# Tuning a minibinder against a Thalassospira PAS domain protein

The target is a PAS domain-containing protein from Thalassospira: MAYAQEVRIPHLPDDTDHRVRAYVETWWDAARNGQLPERKRLNADVLSQWRDDICIYEYLPESRDFVIRIDAPNIIEASGECYTGCSPRQIDLDFGTTVYPTLLEVIDTGKPAFQRVGYERAVWEEWLRIMLPVQTTDRSGKVIKQVFVTHFLYRG

The starting design is an 85-residue minibinder with three helices: RERRRQLRREARERMRQGGTEEENNRDRLREFKLIAIDAEEVLVVYIAENEGDDSDEVKDDIKFLAYDFARYVERLRDFAEKIAQ

Folding the sequences together gives this model.
Amino acid sequence: MAYAQEVRIPHLPDDTDHRVRAYVETWWDAARNGQLPERKRLNADVLSQWRDDICIYEYLPESRDFVIRIDAPNIIEASGECYTGCSPRQIDLDFGTTVYPTLLEVIDTGKPAFQRVGYERAVWEEWLRIMLPVQTTDRSGKVIKQVFVTHFLYRG
Amino acid sequence: RERRRQLRREARERMRQGGTEEENNRDRLREFKLIAIDAEEVLVVYIAENEGDDSDEVKDDIKFLAYDFARYVERLRDFAEKIAQ
Repeated sequence: MAYAQEVRIPHLPDDTDHRVRAYVETWWDAARNGQLPERKRLNADVLSQWRDDICIYEYLPESRDFVIRIDAPNIIEASGECYTGCSPRQIDLDFGTTVYPTLLEVIDTGKPAFQRVGYERAVWEEWLRIMLPVQTTDRSGKVIKQVFVTHFLYRG
Repeated sequence: RERRRQLRREARERMRQGGTEEENNRDRLREFKLIAIDAEEVLVVYIAENEGDDSDEVKDDIKFLAYDFARYVERLRDFAEKIAQ
């Protein structure tokens, strides 16, 4: 299994594709007044341009872990593995990444995380990994925190 | 489900080892099929577990899951058409 090289960055690179920038801007527009955006403002219809790219990870406060509720078609095709129902710790074990601790930081801060992720496959590929925190409620009214996780080909 | 994951891993390993084009196409097609079956199962189970819940959050989750299932089936179809040429 190829090891991923990860570099945290404070914001999207200036040369980021317009479609990717629009995705992040859509999240910022929903995050008015400094609150975590609600899933209803960032629903499947609003996010239609990016539905193939969006994974949804749900925070489990009792264990401080996550479960992957929705795994993106584009990521499954690239990795060859579907992680729906798994913890991101399994991704970290399989690829030597830091997805789980980065997700904890995103939940704890309520702020986005941006990373450049390099993969060694047939050729070197570089991806932008973007983590965007959101919230929803279950049917009992309990607040549920989630993170949208996406990977966009950046250079390759 | 676990059996399907194992079958996908085995197919990818055979492709890494470098088989014939025909062998690799067969493994790739099987991979698409197994992913689509998993996606269908996730969707169907979610709908069954949330029967009668018409909240916006359940409806939105169903939209994501249904789209993903349809996308995997479309990818399977597209690949099958490609190798049939």

The site combines a hydrophobic patch, made of target Ala44, Ile54, Ile56 and Ile70, with the charged residues Arg39, Asp45 and Asp52. It continues along target Pro73, Ile76 and Glu77 to the loop carrying Glu81. The binder's third helix makes most of the contacts.

All structures and outcomes here are computed rather than measured, with each effect drawn from comparing predicted interfaces. Each round modifies the best design so far, the incumbent.

## Round 1: Glu31 to Tyr and Phe64 to Leu

Predicted affinity for this pair is compromised. Binder Glu31, on helix 2, only grazes target Gly80, whereas Phe64, on helix 3, rests on the hydrophobic patch. Leucine may be too small to cover that patch, but the variant cannot be placed reliably on the target, and either substitution could be responsible. The starting design stays.

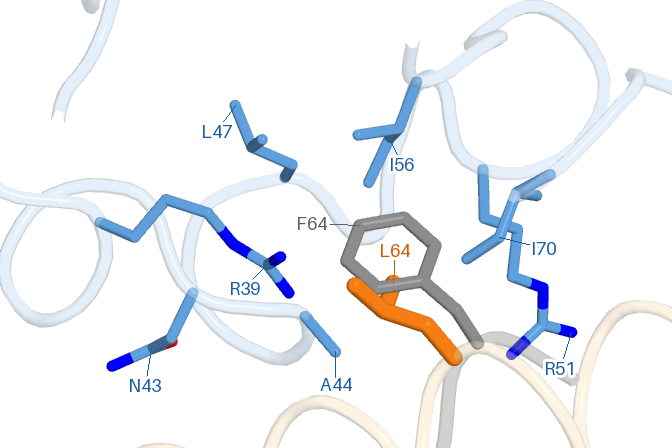
Phe64 to Leu, with the old side chain gray, the new one orange, and target residues including Ala44, Ile56 and Ile70 blue. Each close-up shows one of several predicted models, with close polar atoms joined by dashes; the discussion ignores those that don't recur across predictions.

## Round 2: Arg12 to Tyr and Asp61 to Glu

This variant is predicted to bind more weakly than the incumbent. Binder Arg12, on helix 1, lies against target Gly80, and Asp61, on helix 3, forms a salt bridge with target Arg39. Glutamate keeps the charge with a longer reach, while tyrosine replaces a charge with a ring. The new contacts are too uncertain to explain the loss, and neither substitution is kept.

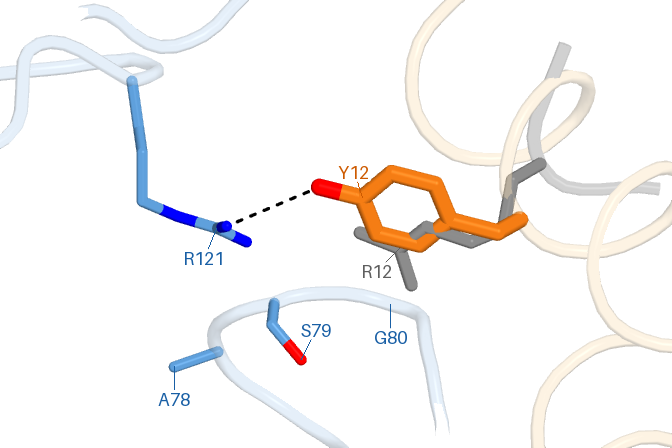
Arg12 to Tyr, near target Ala78, Ser79 and Gly80.

## Round 3: Asp60 to Trp

The computed verdict is strongly destabilizing for binding. On helix 3, Asp60 pairs with target Arg39, touches Asn43 and hydrogen-bonds to the Ala44 backbone. With tryptophan, no dependable binding arrangement emerges. A bulky, uncharged ring probably fits this polar spot poorly, and Asp60 stays.

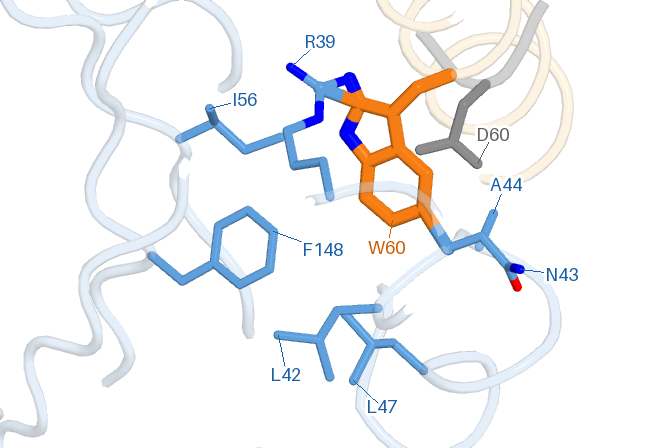
Asp60 to Trp, beside target Arg39, Asn43 and Ala44.

## Round 4: Asn50 to Leu and Arg71 to Pro

The expected effect on affinity is severely detrimental. Asn50, on helix 2, has no consistent target contact, but Arg71 forms a salt bridge with target Asp52 and leans on Pro73. Proline removes that charge and tends to break helices, so damage to helix 3 is the likelier cause. The variant's placement is uncertain, and both substitutions are dropped.

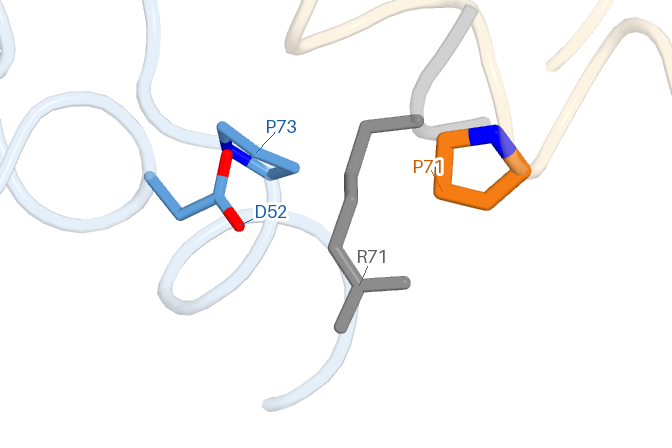
Arg71 to Pro, with target Asp52 and Pro73.

## Round 5: Glu57 to Val

Predicted affinity is improved. On helix 3, Glu57 only skims target Thr136, Thr137 and Asp138, whereas valine settles against Thr136. A compact, uncharged side chain plausibly suits a spot so near an acidic residue.

Elsewhere, binder Arg5 gains a salt bridge with target Glu81. Binder Tyr72 gains a hydrogen bond to the backbone of target Pro73, though binder Arg71 stops packing against that proline. The Val57 design becomes the incumbent.

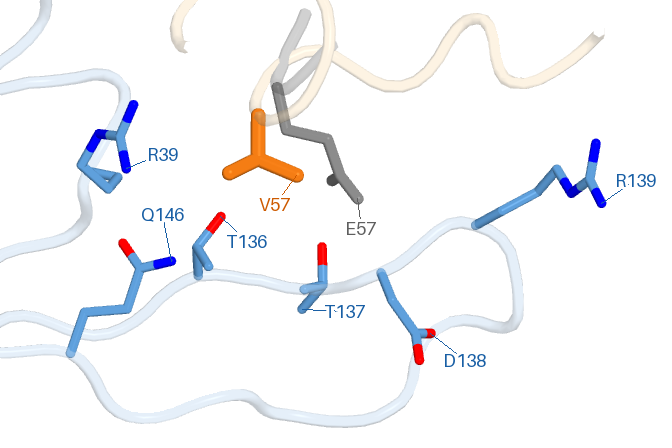
Glu57 to Val, near target Thr136, Thr137 and Asp138.

## Round 6: Arg5 to Lys and Arg16 to Ile

Built from the new incumbent, this variant is modelled as neither a stronger nor a weaker binder. Both positions lie on helix 1. Arg5 pairs with target Glu81 and hydrogen-bonds to the Cys82 backbone, while lysine merely brushes Cys82. Position 16 holds no lasting contact either way. Arg5's bonds therefore seem dispensable, but the incumbent stays.

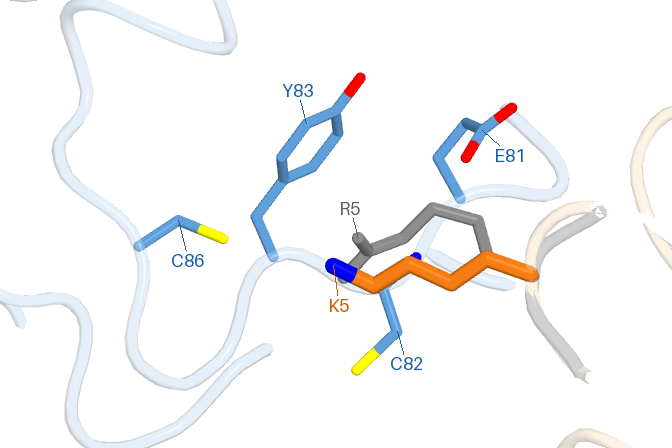
Arg5 to Lys, beside target Glu81 and Cys82.

## Round 7: Ile47 to Met

The predicted verdict is neutral for binding. Neither side chain at this helix 2 position steadily engages the target, which probably explains the tolerance. A salt bridge appears between binder Arg9 and target Asp94 without evident benefit, and Ile47 is retained.

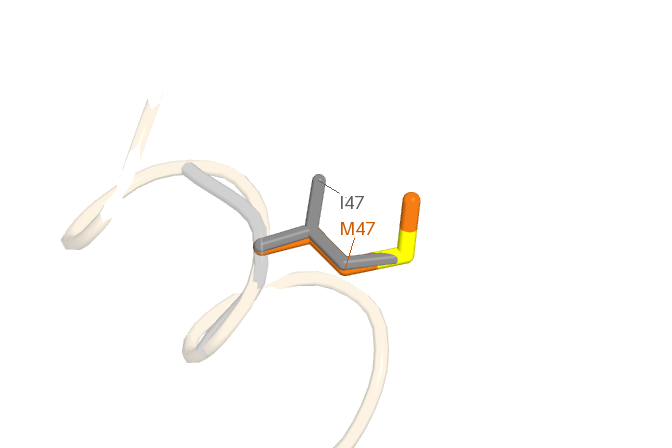
Ile47 to Met, with no target residue close enough to draw.

## Round 8: Arg28 to Tyr and Glu31 to Asn

The computed effect on affinity is detrimental. On helix 2, Arg28's salt bridge with target Glu77 becomes a hydrogen bond from tyrosine, and position 31 loses its faint contact with target Gly80. Farther away, binder Lys63 gains packing against target Ala44, while binder Tyr67 loses its hydrogen bond to target Asp52. Giving up the charge pair may be the main cost, although the substitutions are not tested separately. Neither is kept.

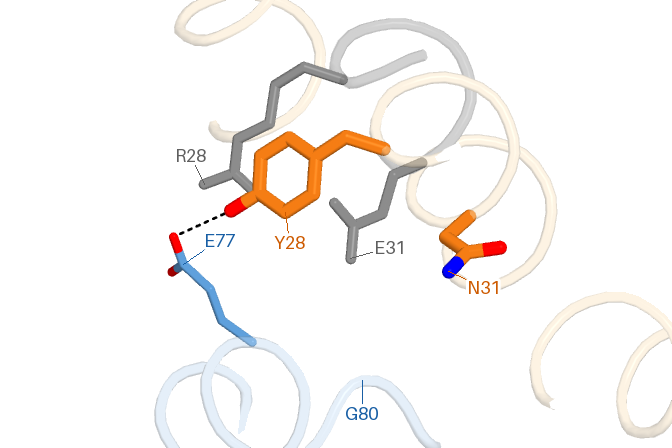
Arg28 to Tyr and Glu31 to Asn, with target Glu77 and Gly80.

## Round 9: Val42 to Ile and Asp68 to Asn

Modelled affinity for this pair is improved. On helix 2, isoleucine rests against target Thr84, as valine does. On helix 3, Asn68 keeps the contact with target Pro73 and adds a hydrogen bond to the Asp71 backbone, while binder Arg75 stops packing against target Glu77.

Asparagine can donate a hydrogen bond where charged aspartate cannot, and it removes a negative charge facing an acidic surface. That could explain the gain, though the larger Ile42 may contribute. Both join the incumbent.

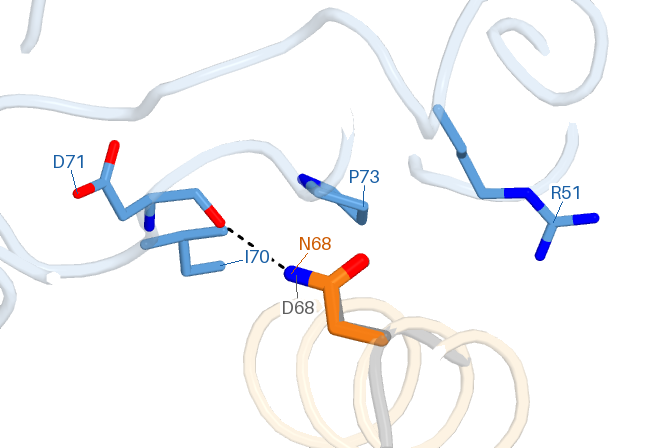
Asp68 to Asn, near target Ile70, Asp71 and Pro73.

## Round 10: Asp61 to Thr

This variant is predicted to bind about as strongly as the incumbent. Binder Asp61 pairs with target Arg39 and touches Ile70, while threonine scarcely reaches either. Binder Arg12 also loses a hydrogen bond to the target's Glu77 backbone. The neighbouring Asp60 may be partner enough for target Arg39. With nothing gained, Asp61 stays.

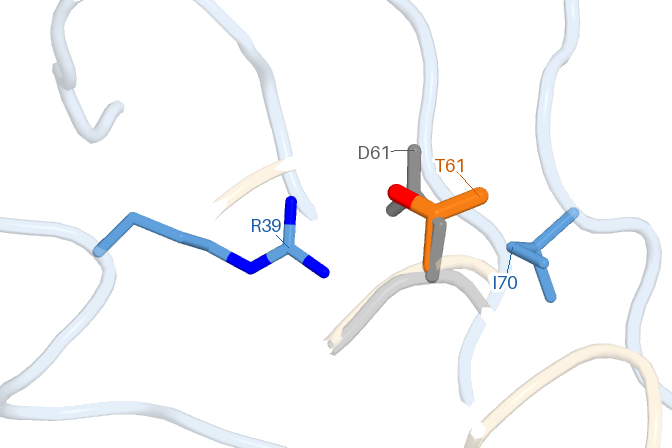
Asp61 to Thr, with target Arg39 and Ile70.

## Round 11: Asp60 to Asn and Phe64 to Tyr

The modelled verdict is destabilizing for binding. Asn60 keeps the contacts with target Asn43 and Ala44 but loses the salt bridge to Arg39. Tyr64 covers the same target residues as phenylalanine. Elsewhere, binder Phe32 gains contact with target Glu77, and binder Arg75 loses its hydrogen bond to target Asn74.

The missing charge is a plausible cause, but so is a hydroxyl placed against the hydrophobic patch. The incumbent stands.

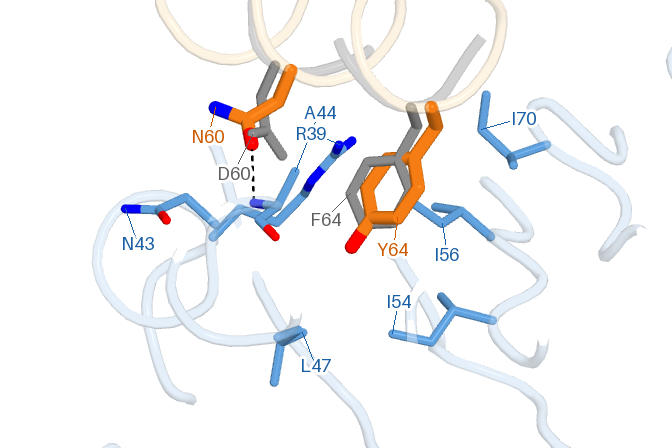
Phe64 to Tyr and Asp60 to Asn, among target Arg39, Ala44, Ile56 and Ile70.

## Round 12: Ser55 to Glu and Arg71 to His

The predicted effect on affinity is detrimental. In the loop before helix 3, Ser55 hardly reaches target Arg139, whereas glutamate lies against Asp138 and Arg139 and hydrogen-bonds to the latter's backbone. His71 touches target Asp52 and Pro73 and hydrogen-bonds to Asp52 and Glu77, but the Asp52 salt bridge is gone.

Among other shifts, binder Asp54 gains a salt bridge with target Arg139, and binder Arg75 loses its bond to target Asn74. The added contacts may not make up for arginine's charge, though Glu55 could also carry a cost. Both substitutions are dropped.

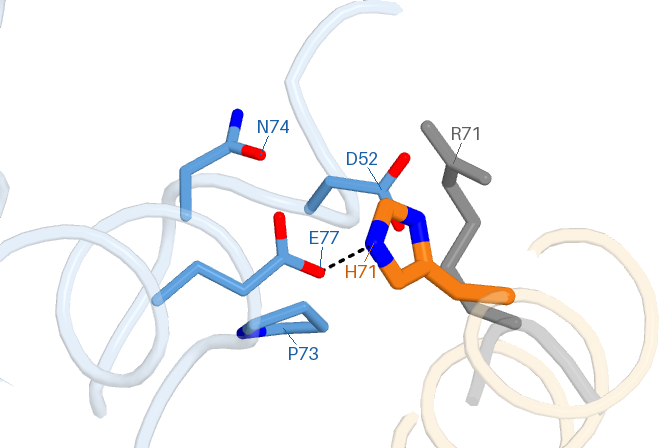
Arg71 to His, near target Asp52, Pro73 and Glu77.

## Round 13: Val57 to Glu

Computed affinity for this reversal is compromised. Glutamate still lies against target Thr136, but it brings its negative charge close to target Glu58. Repulsion would account for both this result and round 5. Val57 stays.

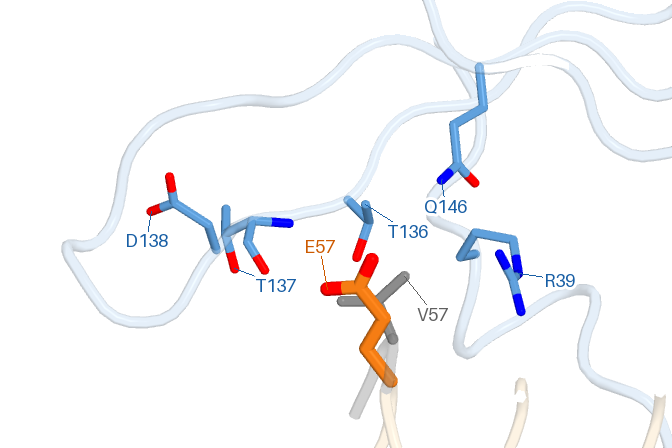
Val57 to Glu, beside target Thr136, Thr137 and Asp138.

## Round 14: Met15 to Arg and Glu21 to Ser

This variant is expected to bind neither more nor less tightly than the incumbent. Position 15 on helix 1 and position 21 on helix 2 make no persistent target contact before or after. Binder Arg12 loses its hydrogen bond to the target's Glu77 backbone, again at no apparent cost. Neither substitution is carried forward.

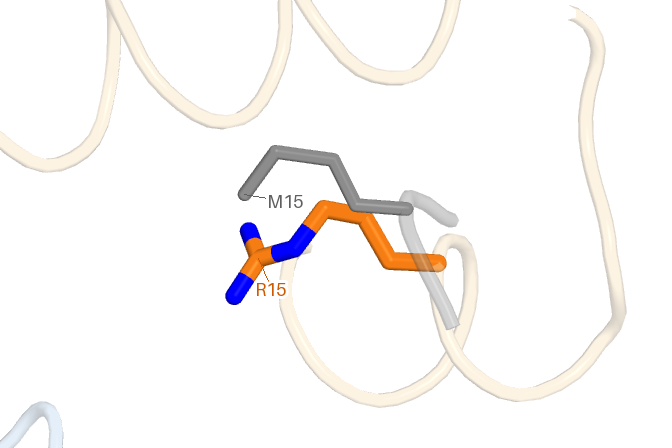
Met15 to Arg, with no target residue near enough to show.

## Round 15: Phe32 to Leu and Tyr72 to His

The predicted verdict is stabilizing for binding. On helix 2, leucine only grazes target Glu77, as phenylalanine does. On helix 3, histidine sits against target Pro73 and Ile76, just like tyrosine, and binder Arg75 loses its salt bridge with target Glu77. Both new side chains are smaller, but the contacts do not explain the gain or assign it to either. The pair is kept.

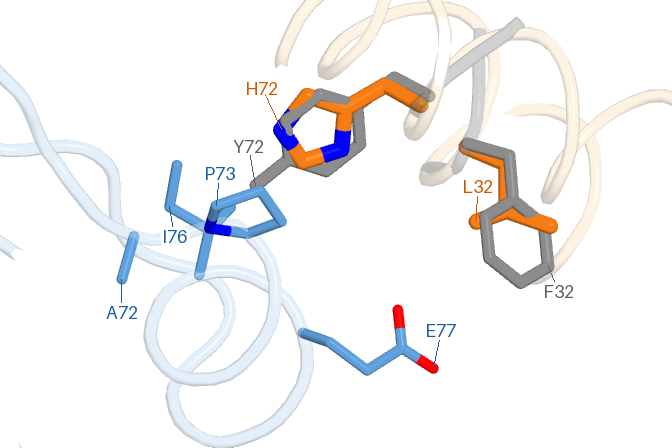
Tyr72 to His and Phe32 to Leu, with target Pro73, Ile76 and Glu77.

## The best design

The top-ranked sequence is: RERRRQLRREARERMRQGGTEEENNRDRLRELKLIAIDAEEILVVYIAENEGDDSDVVKDDIKFLAYNFARHVERLRDFAEKIAQ

It carries Phe32 to Leu, Val42 to Ile, Glu57 to Val, Asp68 to Asn and Tyr72 to His. Its predicted binding is far better than that of the starting design, and its interface is modelled with confidence.

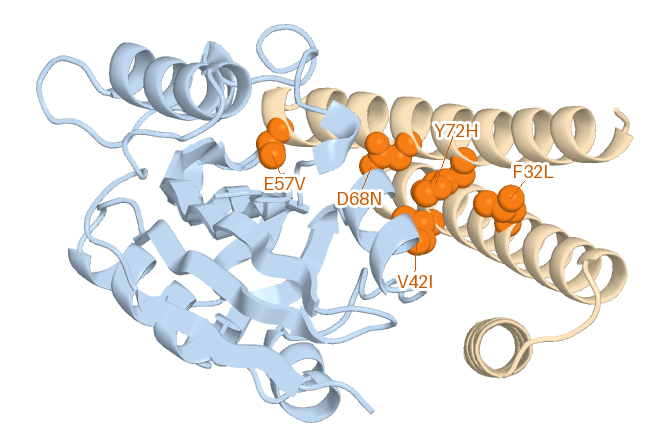
The final complex, with the target pale blue, the binder pale orange and the side chains that differ from the start as orange spheres.

## What this target wants from a binder

The predictions favor an interface carried by helix 3. Binder Phe64 covers the hydrophobic patch, with a small acidic residue at 60 for target Arg39 and an arginine at 71 for target Asp52. From helix 2, Arg28 supplies a positive partner for target Glu77. Of these four positions, only 60 is changed on its own, so the other preferences are inferred from paired substitutions.

The predictions also favor uncharged side chains at two spots near target acids: valine at binder position 57 and, together with Ile42, asparagine at 68. Histidine at 72 is favored in combination with Leu32. Binder positions 5 and 61 tolerate losing their salt bridges, and 15, 16, 21 and 47 accept the substitutions tried.

The changes to avoid are glutamate at 57 and a bulky ring at 60, and probably also proline within helix 3, leucine or tyrosine in place of Phe64, and loss of the charges at 28, 60 and 71.